The starting design is a 64-residue minibinder that lays two helices against a bacterial transcriptional repressor. None of the binders here has been made or tested, so their structures and the effects on binding are all predictions.

Target sequence: MDRKKNICLSIDEIKAQLVSANVKPTAQRVAICQFVLCDADHPTADEVKLWADRNFPMMSRATIYNTLNKLVEIGLLKEVKLAHSNKVMYDNNTLHHYHFFDEKTGKLFDIDPKTVKLKANLPEEFSIKQIDVTLHGKKS

Starting binder: SLKERDLRDYRREIRAYARYLARVKRLYRRSSSSVRRRRLRADIARTRGALAYAQYLYGREARQ

On the binder's first helix, Glu13 hydrogen-bonds to the backbone of target Ala27 and Gln28, while Tyr17 and Tyr20 rest on the target loop bearing Pro57 and Met58. On its second helix, Tyr53 and Leu57 cover a nonpolar target patch formed by Ile11, Ala27, Val30, Ala31 and Phe56. Further along, binder Arg60 and Glu61 form salt bridges with target Asp12 and Lys15, respectively. Each step makes one or more swaps in the incumbent, the best design so far.

Q: What does R60E do on the second helix?

A: It is predicted to diminish binding greatly, so the starting design stays. Binder Arg60 lies against target Ile11 and pairs with Asp12. The variant cannot be placed reliably, plausibly because glutamate turns that attraction into repulsion.

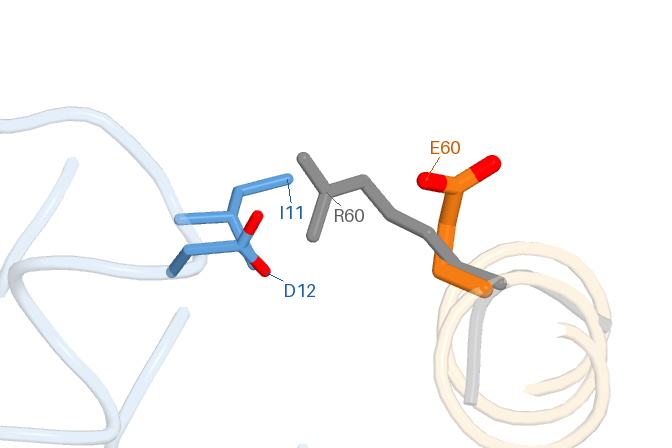
R60E overlaid on the earlier pose, with the old side chain gray, the new one orange, and target Ile11 and Asp12 blue. The close-ups each come from a single predicted structure, whose polar contacts are dashed; the text follows the consensus of the predictions, so the two can differ.

Q: How does D6F fare on the first helix?

A: It brings a predicted gain and becomes the incumbent. Binder Asp6 only grazes target Lys15 and Pro25, whereas phenylalanine settles against both and reaches Val19. The ring probably buries nonpolar surface that a short, charged side chain leaves exposed.

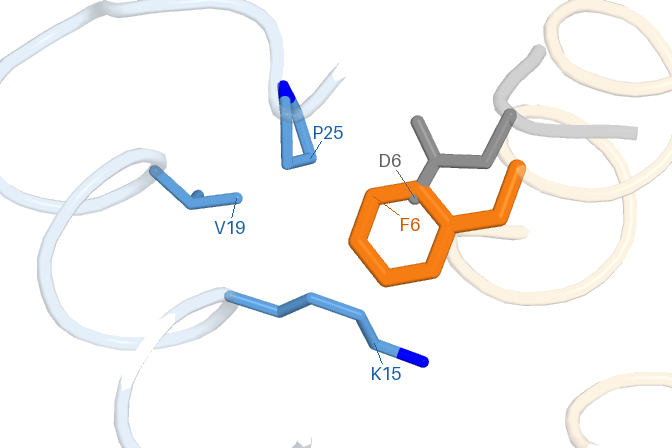
D6F beside target Lys15, Val19 and Pro25.

Q: What follows from Y17S, further along that helix?

A: A large predicted loss follows, and the swap is dropped. Binder Tyr17 hydrogen-bonds to target Gln28 and covers Pro57 and Met58. Serine keeps a hydroxyl but is presumably too short for either job, and no dependable binding arrangement emerges.

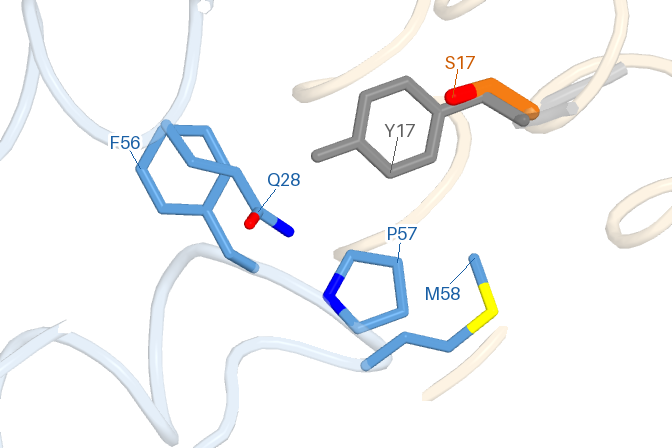
Y17S overlaid on the earlier pose, with target Gln28, Phe56, Pro57 and Met58.

Q: What about E13P with L57M, one swap on each helix?

A: The pair is predicted to diminish binding sharply and is discarded. The variant's position on the target is uncertain. Proline cannot reproduce binder Glu13's hydrogen bonds and tends to break helices, though methionine may also fit less well against target Ile11, Ala27 and Val30.

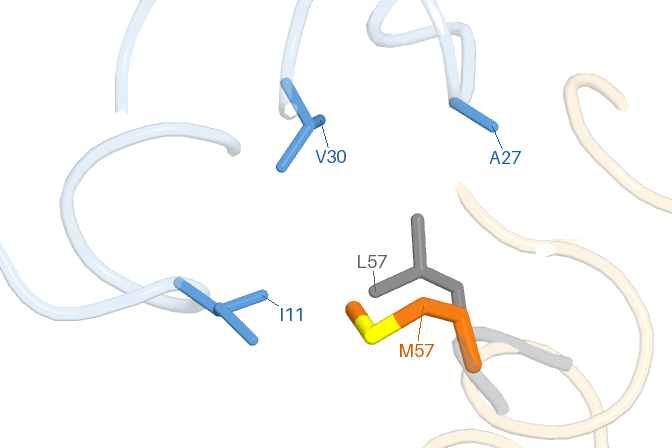
L57M superimposed on the earlier pose, near target Ile11, Ala27 and Val30.

Q: Suppose Y17V and Y20M replace neighboring rings on the first helix. What happens?

A: The predicted loss is large, and both tyrosines stay. Binder Val17 makes no lasting contact, while Met20 touches target Met58 but not Pro57. Together the swaps seem to leave that loop poorly covered.

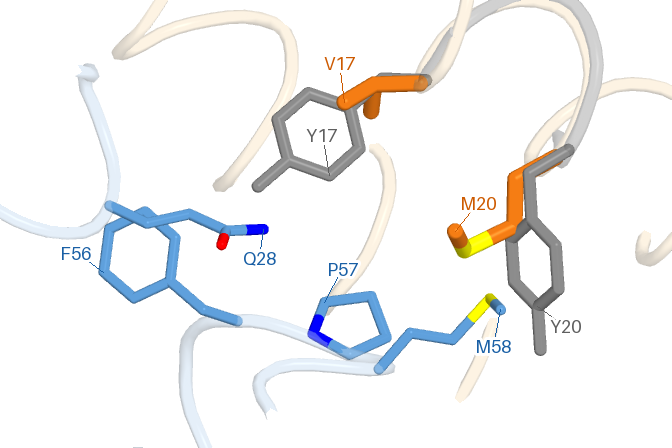
Y17V and Y20M with target Gln28, Phe56, Pro57 and Met58.

Q: How does Y17L compare with the incumbent?

A: It is predicted to diminish binding and is set aside. Leucine still meets target Pro57 but gives up Met58 and the hydrogen bond to Gln28. A branched nonpolar side chain apparently replaces only part of what tyrosine offers.

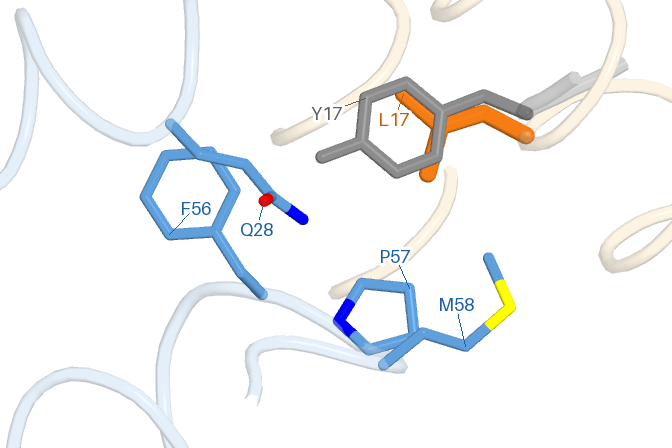
Y17L facing target Gln28, Phe56, Pro57 and Met58.

Q: And Y17K, which puts a positive charge there?

A: This step gives a large predicted loss, leaving the incumbent in place. No convincing complex is found. Lysine has length, but its flexible chain and charged tip probably make a poor cover for target Pro57 and Met58.

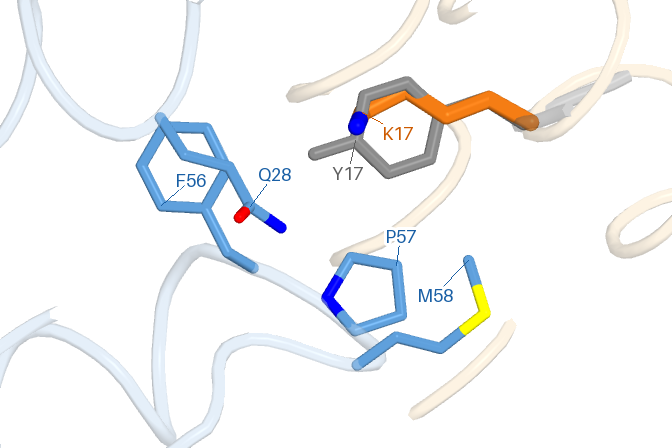
Y17K laid over the earlier pose, with target Gln28, Pro57 and Met58.

Q: What happens when Y17F removes the hydroxyl?

A: Predicted binding is about unchanged, and the incumbent keeps tyrosine. Phenylalanine loses the hydrogen bond to target Gln28 yet lies against that residue, Pro57 and Met58. This suggests that the ring matters much more than the hydroxyl.

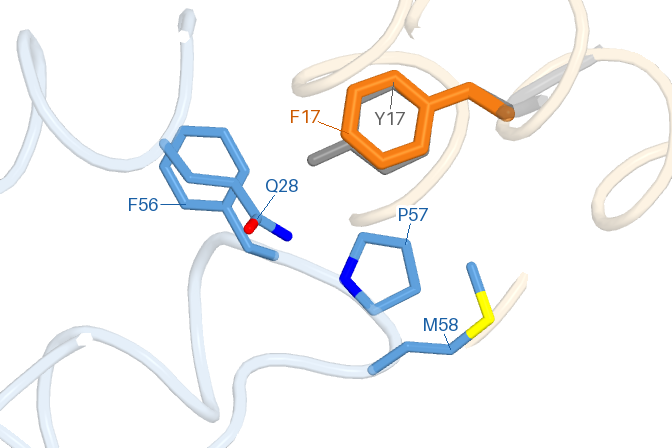
Y17F among target Gln28, Phe56, Pro57 and Met58.

Q: What does Y20M do by itself?

A: It gives a predicted loss and is not kept. Binder Tyr20 spans target Pro57 and Met58, whereas methionine here reaches only Pro57, so a broad ring seems the better cover. The loss is larger when Y17V accompanies it, which suggests that valine adds its own cost.

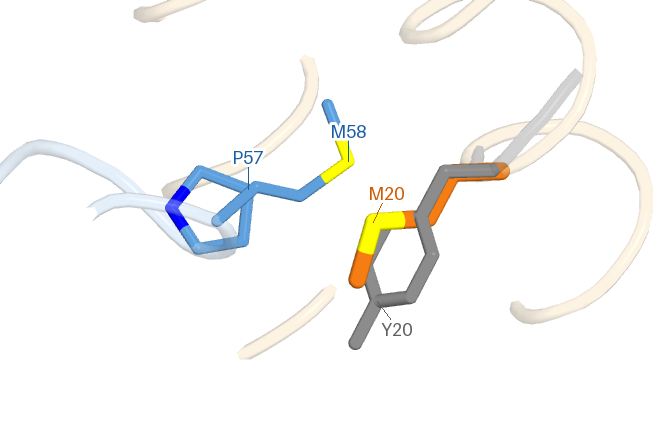
Y20M next to target Pro57 and Met58.

Q: Over on the second helix, what comes of Y53P?

A: Predicted binding diminishes greatly, and the swap is rejected. Binder Tyr53 touches target Ala27 and Ala31 and hydrogen-bonds to Gln34. Proline removes the aromatic ring and may kink the helix, either of which could explain why the variant finds no clear placement.

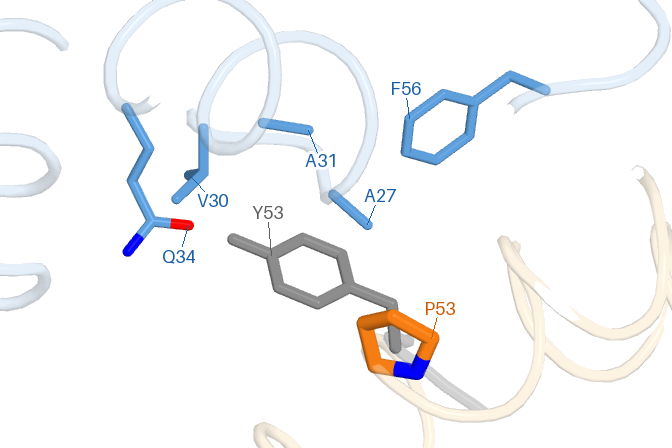
Y53P overlaid on the earlier pose, with target Ala27, Ala31, Gln34 and Phe56.

Q: How does a negative charge, from Y17D, fare on the first helix?

A: It brings a large predicted loss, so Tyr17 remains. The modelled complex is too uncertain to show contacts. Aspartate is short and costly to strip of water, which probably suits it poorly to target Pro57 and Met58.

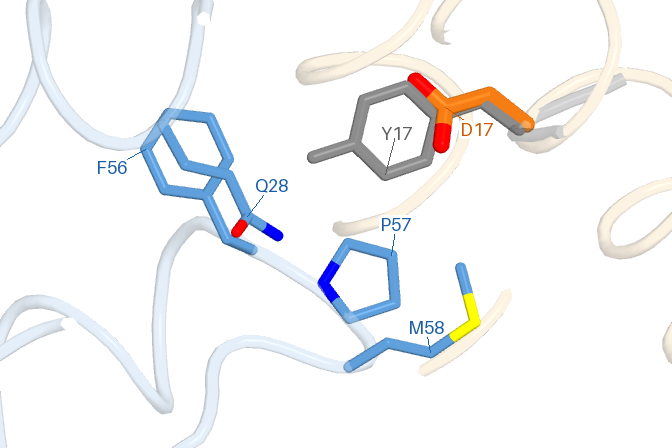
Y17D superimposed on the earlier pose, beside target Gln28, Pro57 and Met58.

Q: What do R46V and T47F do side by side on the second helix?

A: They are predicted to diminish binding substantially, and neither is kept. Valine lacks binder Arg46's hydrogen bond to the backbone of target Asp53. Binder Phe47 reaches target Pro57 and Met58, but binder Tyr20 loses its hold on that proline. The new ring may be competing for surface that is already covered.

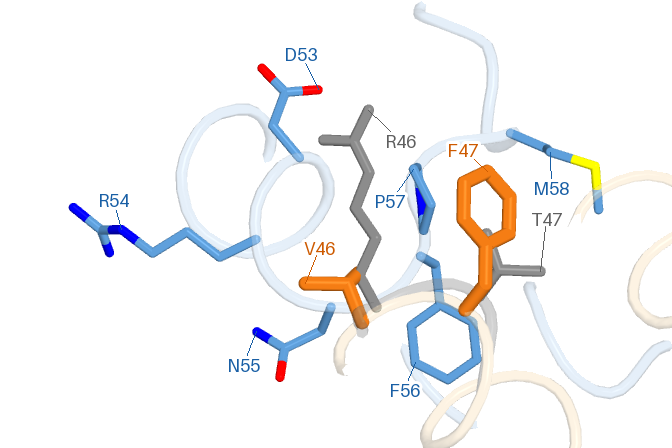
R46V and T47F along the target stretch from Asp53 to Met58.

Q: What about L2Q, near the binder's amino end, with Y53F?

A: The pair is predicted to boost binding, and both swaps enter the incumbent. Binder Phe53 gives up the hydrogen bond to target Gln34, keeps Ala27 and Ala31, and adds Val30 and Phe56. Binder Gln2 merely brushes target Val19, while leucine had no stable contact. A better match to the nonpolar patch is plausible, but neither swap is tried alone.

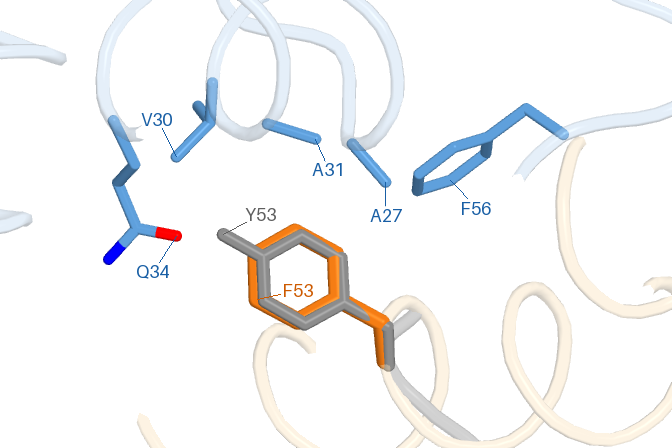
Y53F with target Ala27, Val30, Ala31, Gln34 and Phe56.

Q: Where do D9T on the first helix and A54I on the second lead?

A: They lead to a predicted gain and are both carried forward. Binder Asp9 scarcely reaches target Lys24, whereas threonine rests on Lys24 and Thr26. Binder Ile54 turns alanine's glancing touch on target Ala27 into close packing. The snugger fit may outweigh the hydrogen bonds lost elsewhere, to the backbone of target Pro25 and Asp53, though the credit cannot be divided.

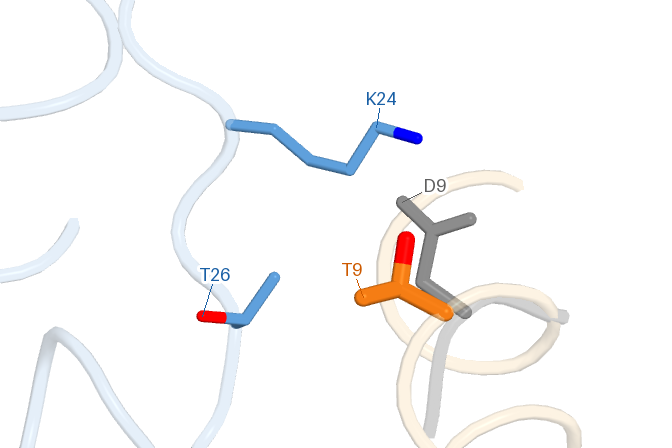
D9T beside target Lys24 and Thr26.

Q: How does the design respond to R46H with E61K, both on the second helix?

A: The predicted loss is large, and the incumbent stands. Binder His46 stays on target Arg54 and hydrogen-bonds to its backbone, but leaves Pro57. Binder Lys61 replaces the salt bridge to target Lys15 with a like charge, so repulsion is a likely contributor.

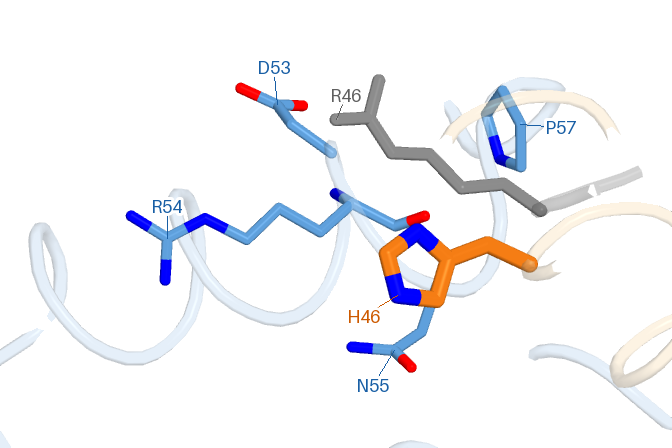
R46H near target Asp53, Arg54, Asn55 and Pro57.

Q: What if E13D and L57T shorten a side chain on each helix?

A: Binding is predicted to diminish steeply, and both swaps are dropped. Binder Asp13 loses glutamate's grip on the backbone of target Ala27 and Gln28. Binder Thr57 abandons target Ile11, Ala27 and Val30 and only skims Lys15. Both replacements may simply lack the reach.

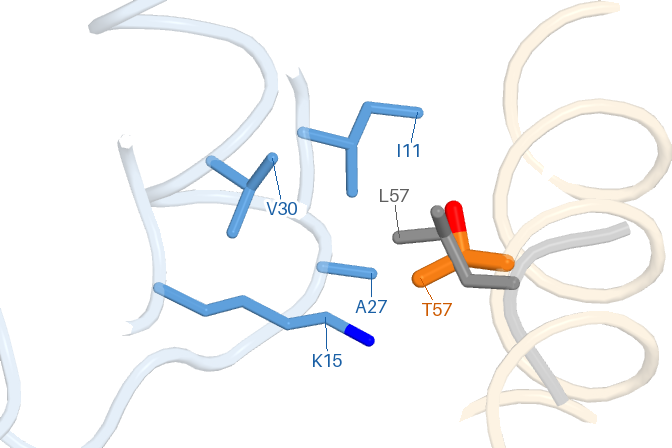
L57T with target Ile11, Lys15, Ala27 and Val30.

Q: And E13D paired with Q64F, at the binder's tail?

A: This too is a large predicted loss and is discarded. Binder Asp13 hydrogen-bonds to the backbone of target Ala27 but misses Gln28. Binder Gln64 was hardly in contact, and phenylalanine finds no steady partner. That points toward the shortened acid, without isolating it.

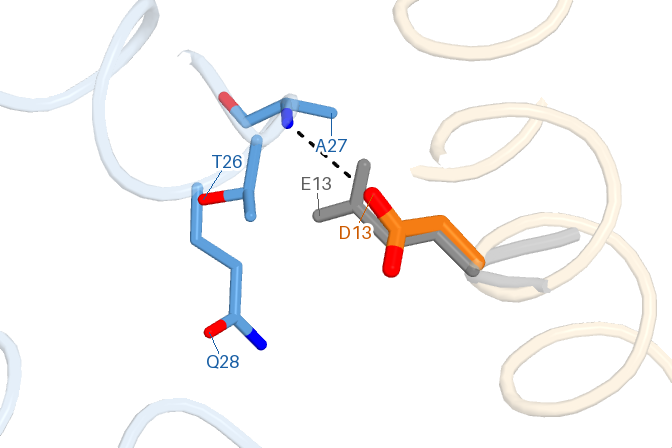
E13D facing target Thr26, Ala27 and Gln28.

Q: What happens when A50L and I54A shift bulk along the second helix?

A: The result is a large predicted loss, so binder Ala50 and Ile54 stay. Leucine keeps target Phe56 and adds Gln28, while binder Tyr17 stops packing against those same residues. Binder Ala54 again hardly meets target Ala27. Crowding at one position and a gap at the other could both contribute.

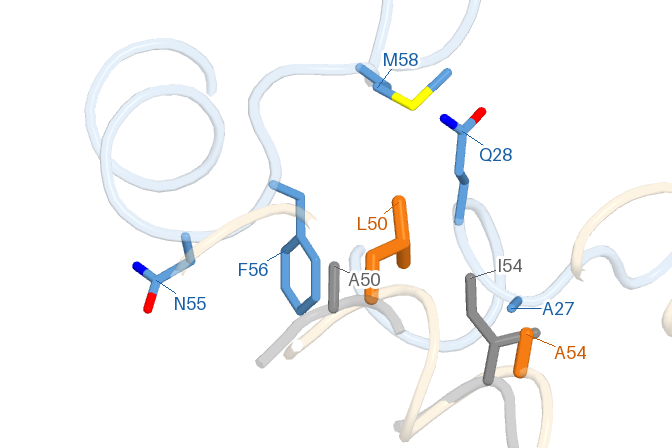
A50L and I54A with target Ala27, Gln28, Asn55, Phe56 and Met58.

Q: What do F6N and Y17W do together on the first helix?

A: They are predicted to diminish binding greatly, and the incumbent is retained. Neither new side chain holds a contact. Asparagine gives up the packing on target Lys15, Val19 and Pro25, and tryptophan may be too bulky for tyrosine's place beside target Gln28, although their effects cannot be separated.

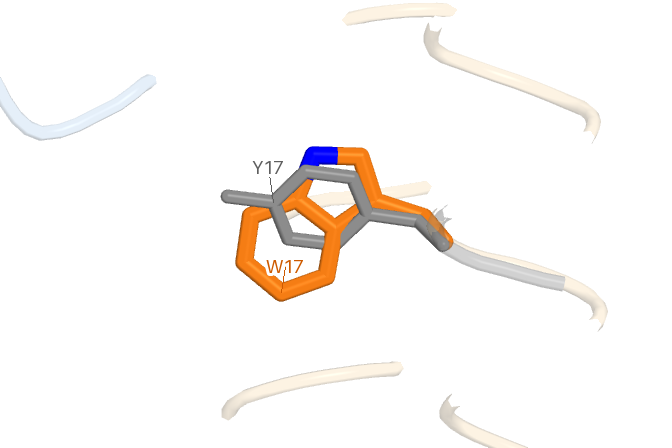
Y17W with the old binder laid onto the new pose and no target residue near enough to draw.

The best design overall carries L2Q, D6F, D9T, Y53F and A54I. It shows a large predicted gain over the start, and its interface is modelled with confidence.

Final binder: SQKERFLRTYRREIRAYARYLARVKRLYRRSSSSVRRRRLRADIARTRGALAFIQYLYGREARQ

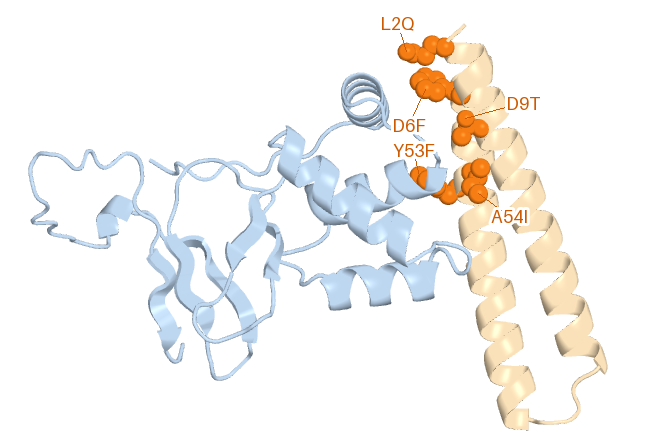
The whole final complex, with the target pale blue, the binder pale orange and the side chains that differ from the start as orange spheres.

Against this target, the predictions favor well-fitted nonpolar packing around a few polar anchors. On the binder's first helix, they favor Phe6 against target Val19 and Pro25, tyrosine or phenylalanine at binder position 17 between target Gln28 and Met58, and binder Tyr20 over target Pro57 and Met58. Binder Glu13 appears to need its full length to reach the target backbone, though that evidence comes from paired swaps.

On the second helix, the favored design has a small Ala50, with Phe53, Ile54 and Leu57 covering the patch around target Ala27. Binder Arg46 lies on target Arg54, and binder Thr9, from the first helix, on target Lys24 and Thr26. These preferences also rest on paired swaps. The favored charges are complementary, with binder Arg60 opposite target Asp12 and binder Glu61 opposite target Lys15.

The predictions argue against reversing those charges, putting proline within the contact helices, or using small, aliphatic or charged residues at binder position 17. They also suggest caution with extra bulk at binder positions 47 and 50, where it may displace rings that already cover the target.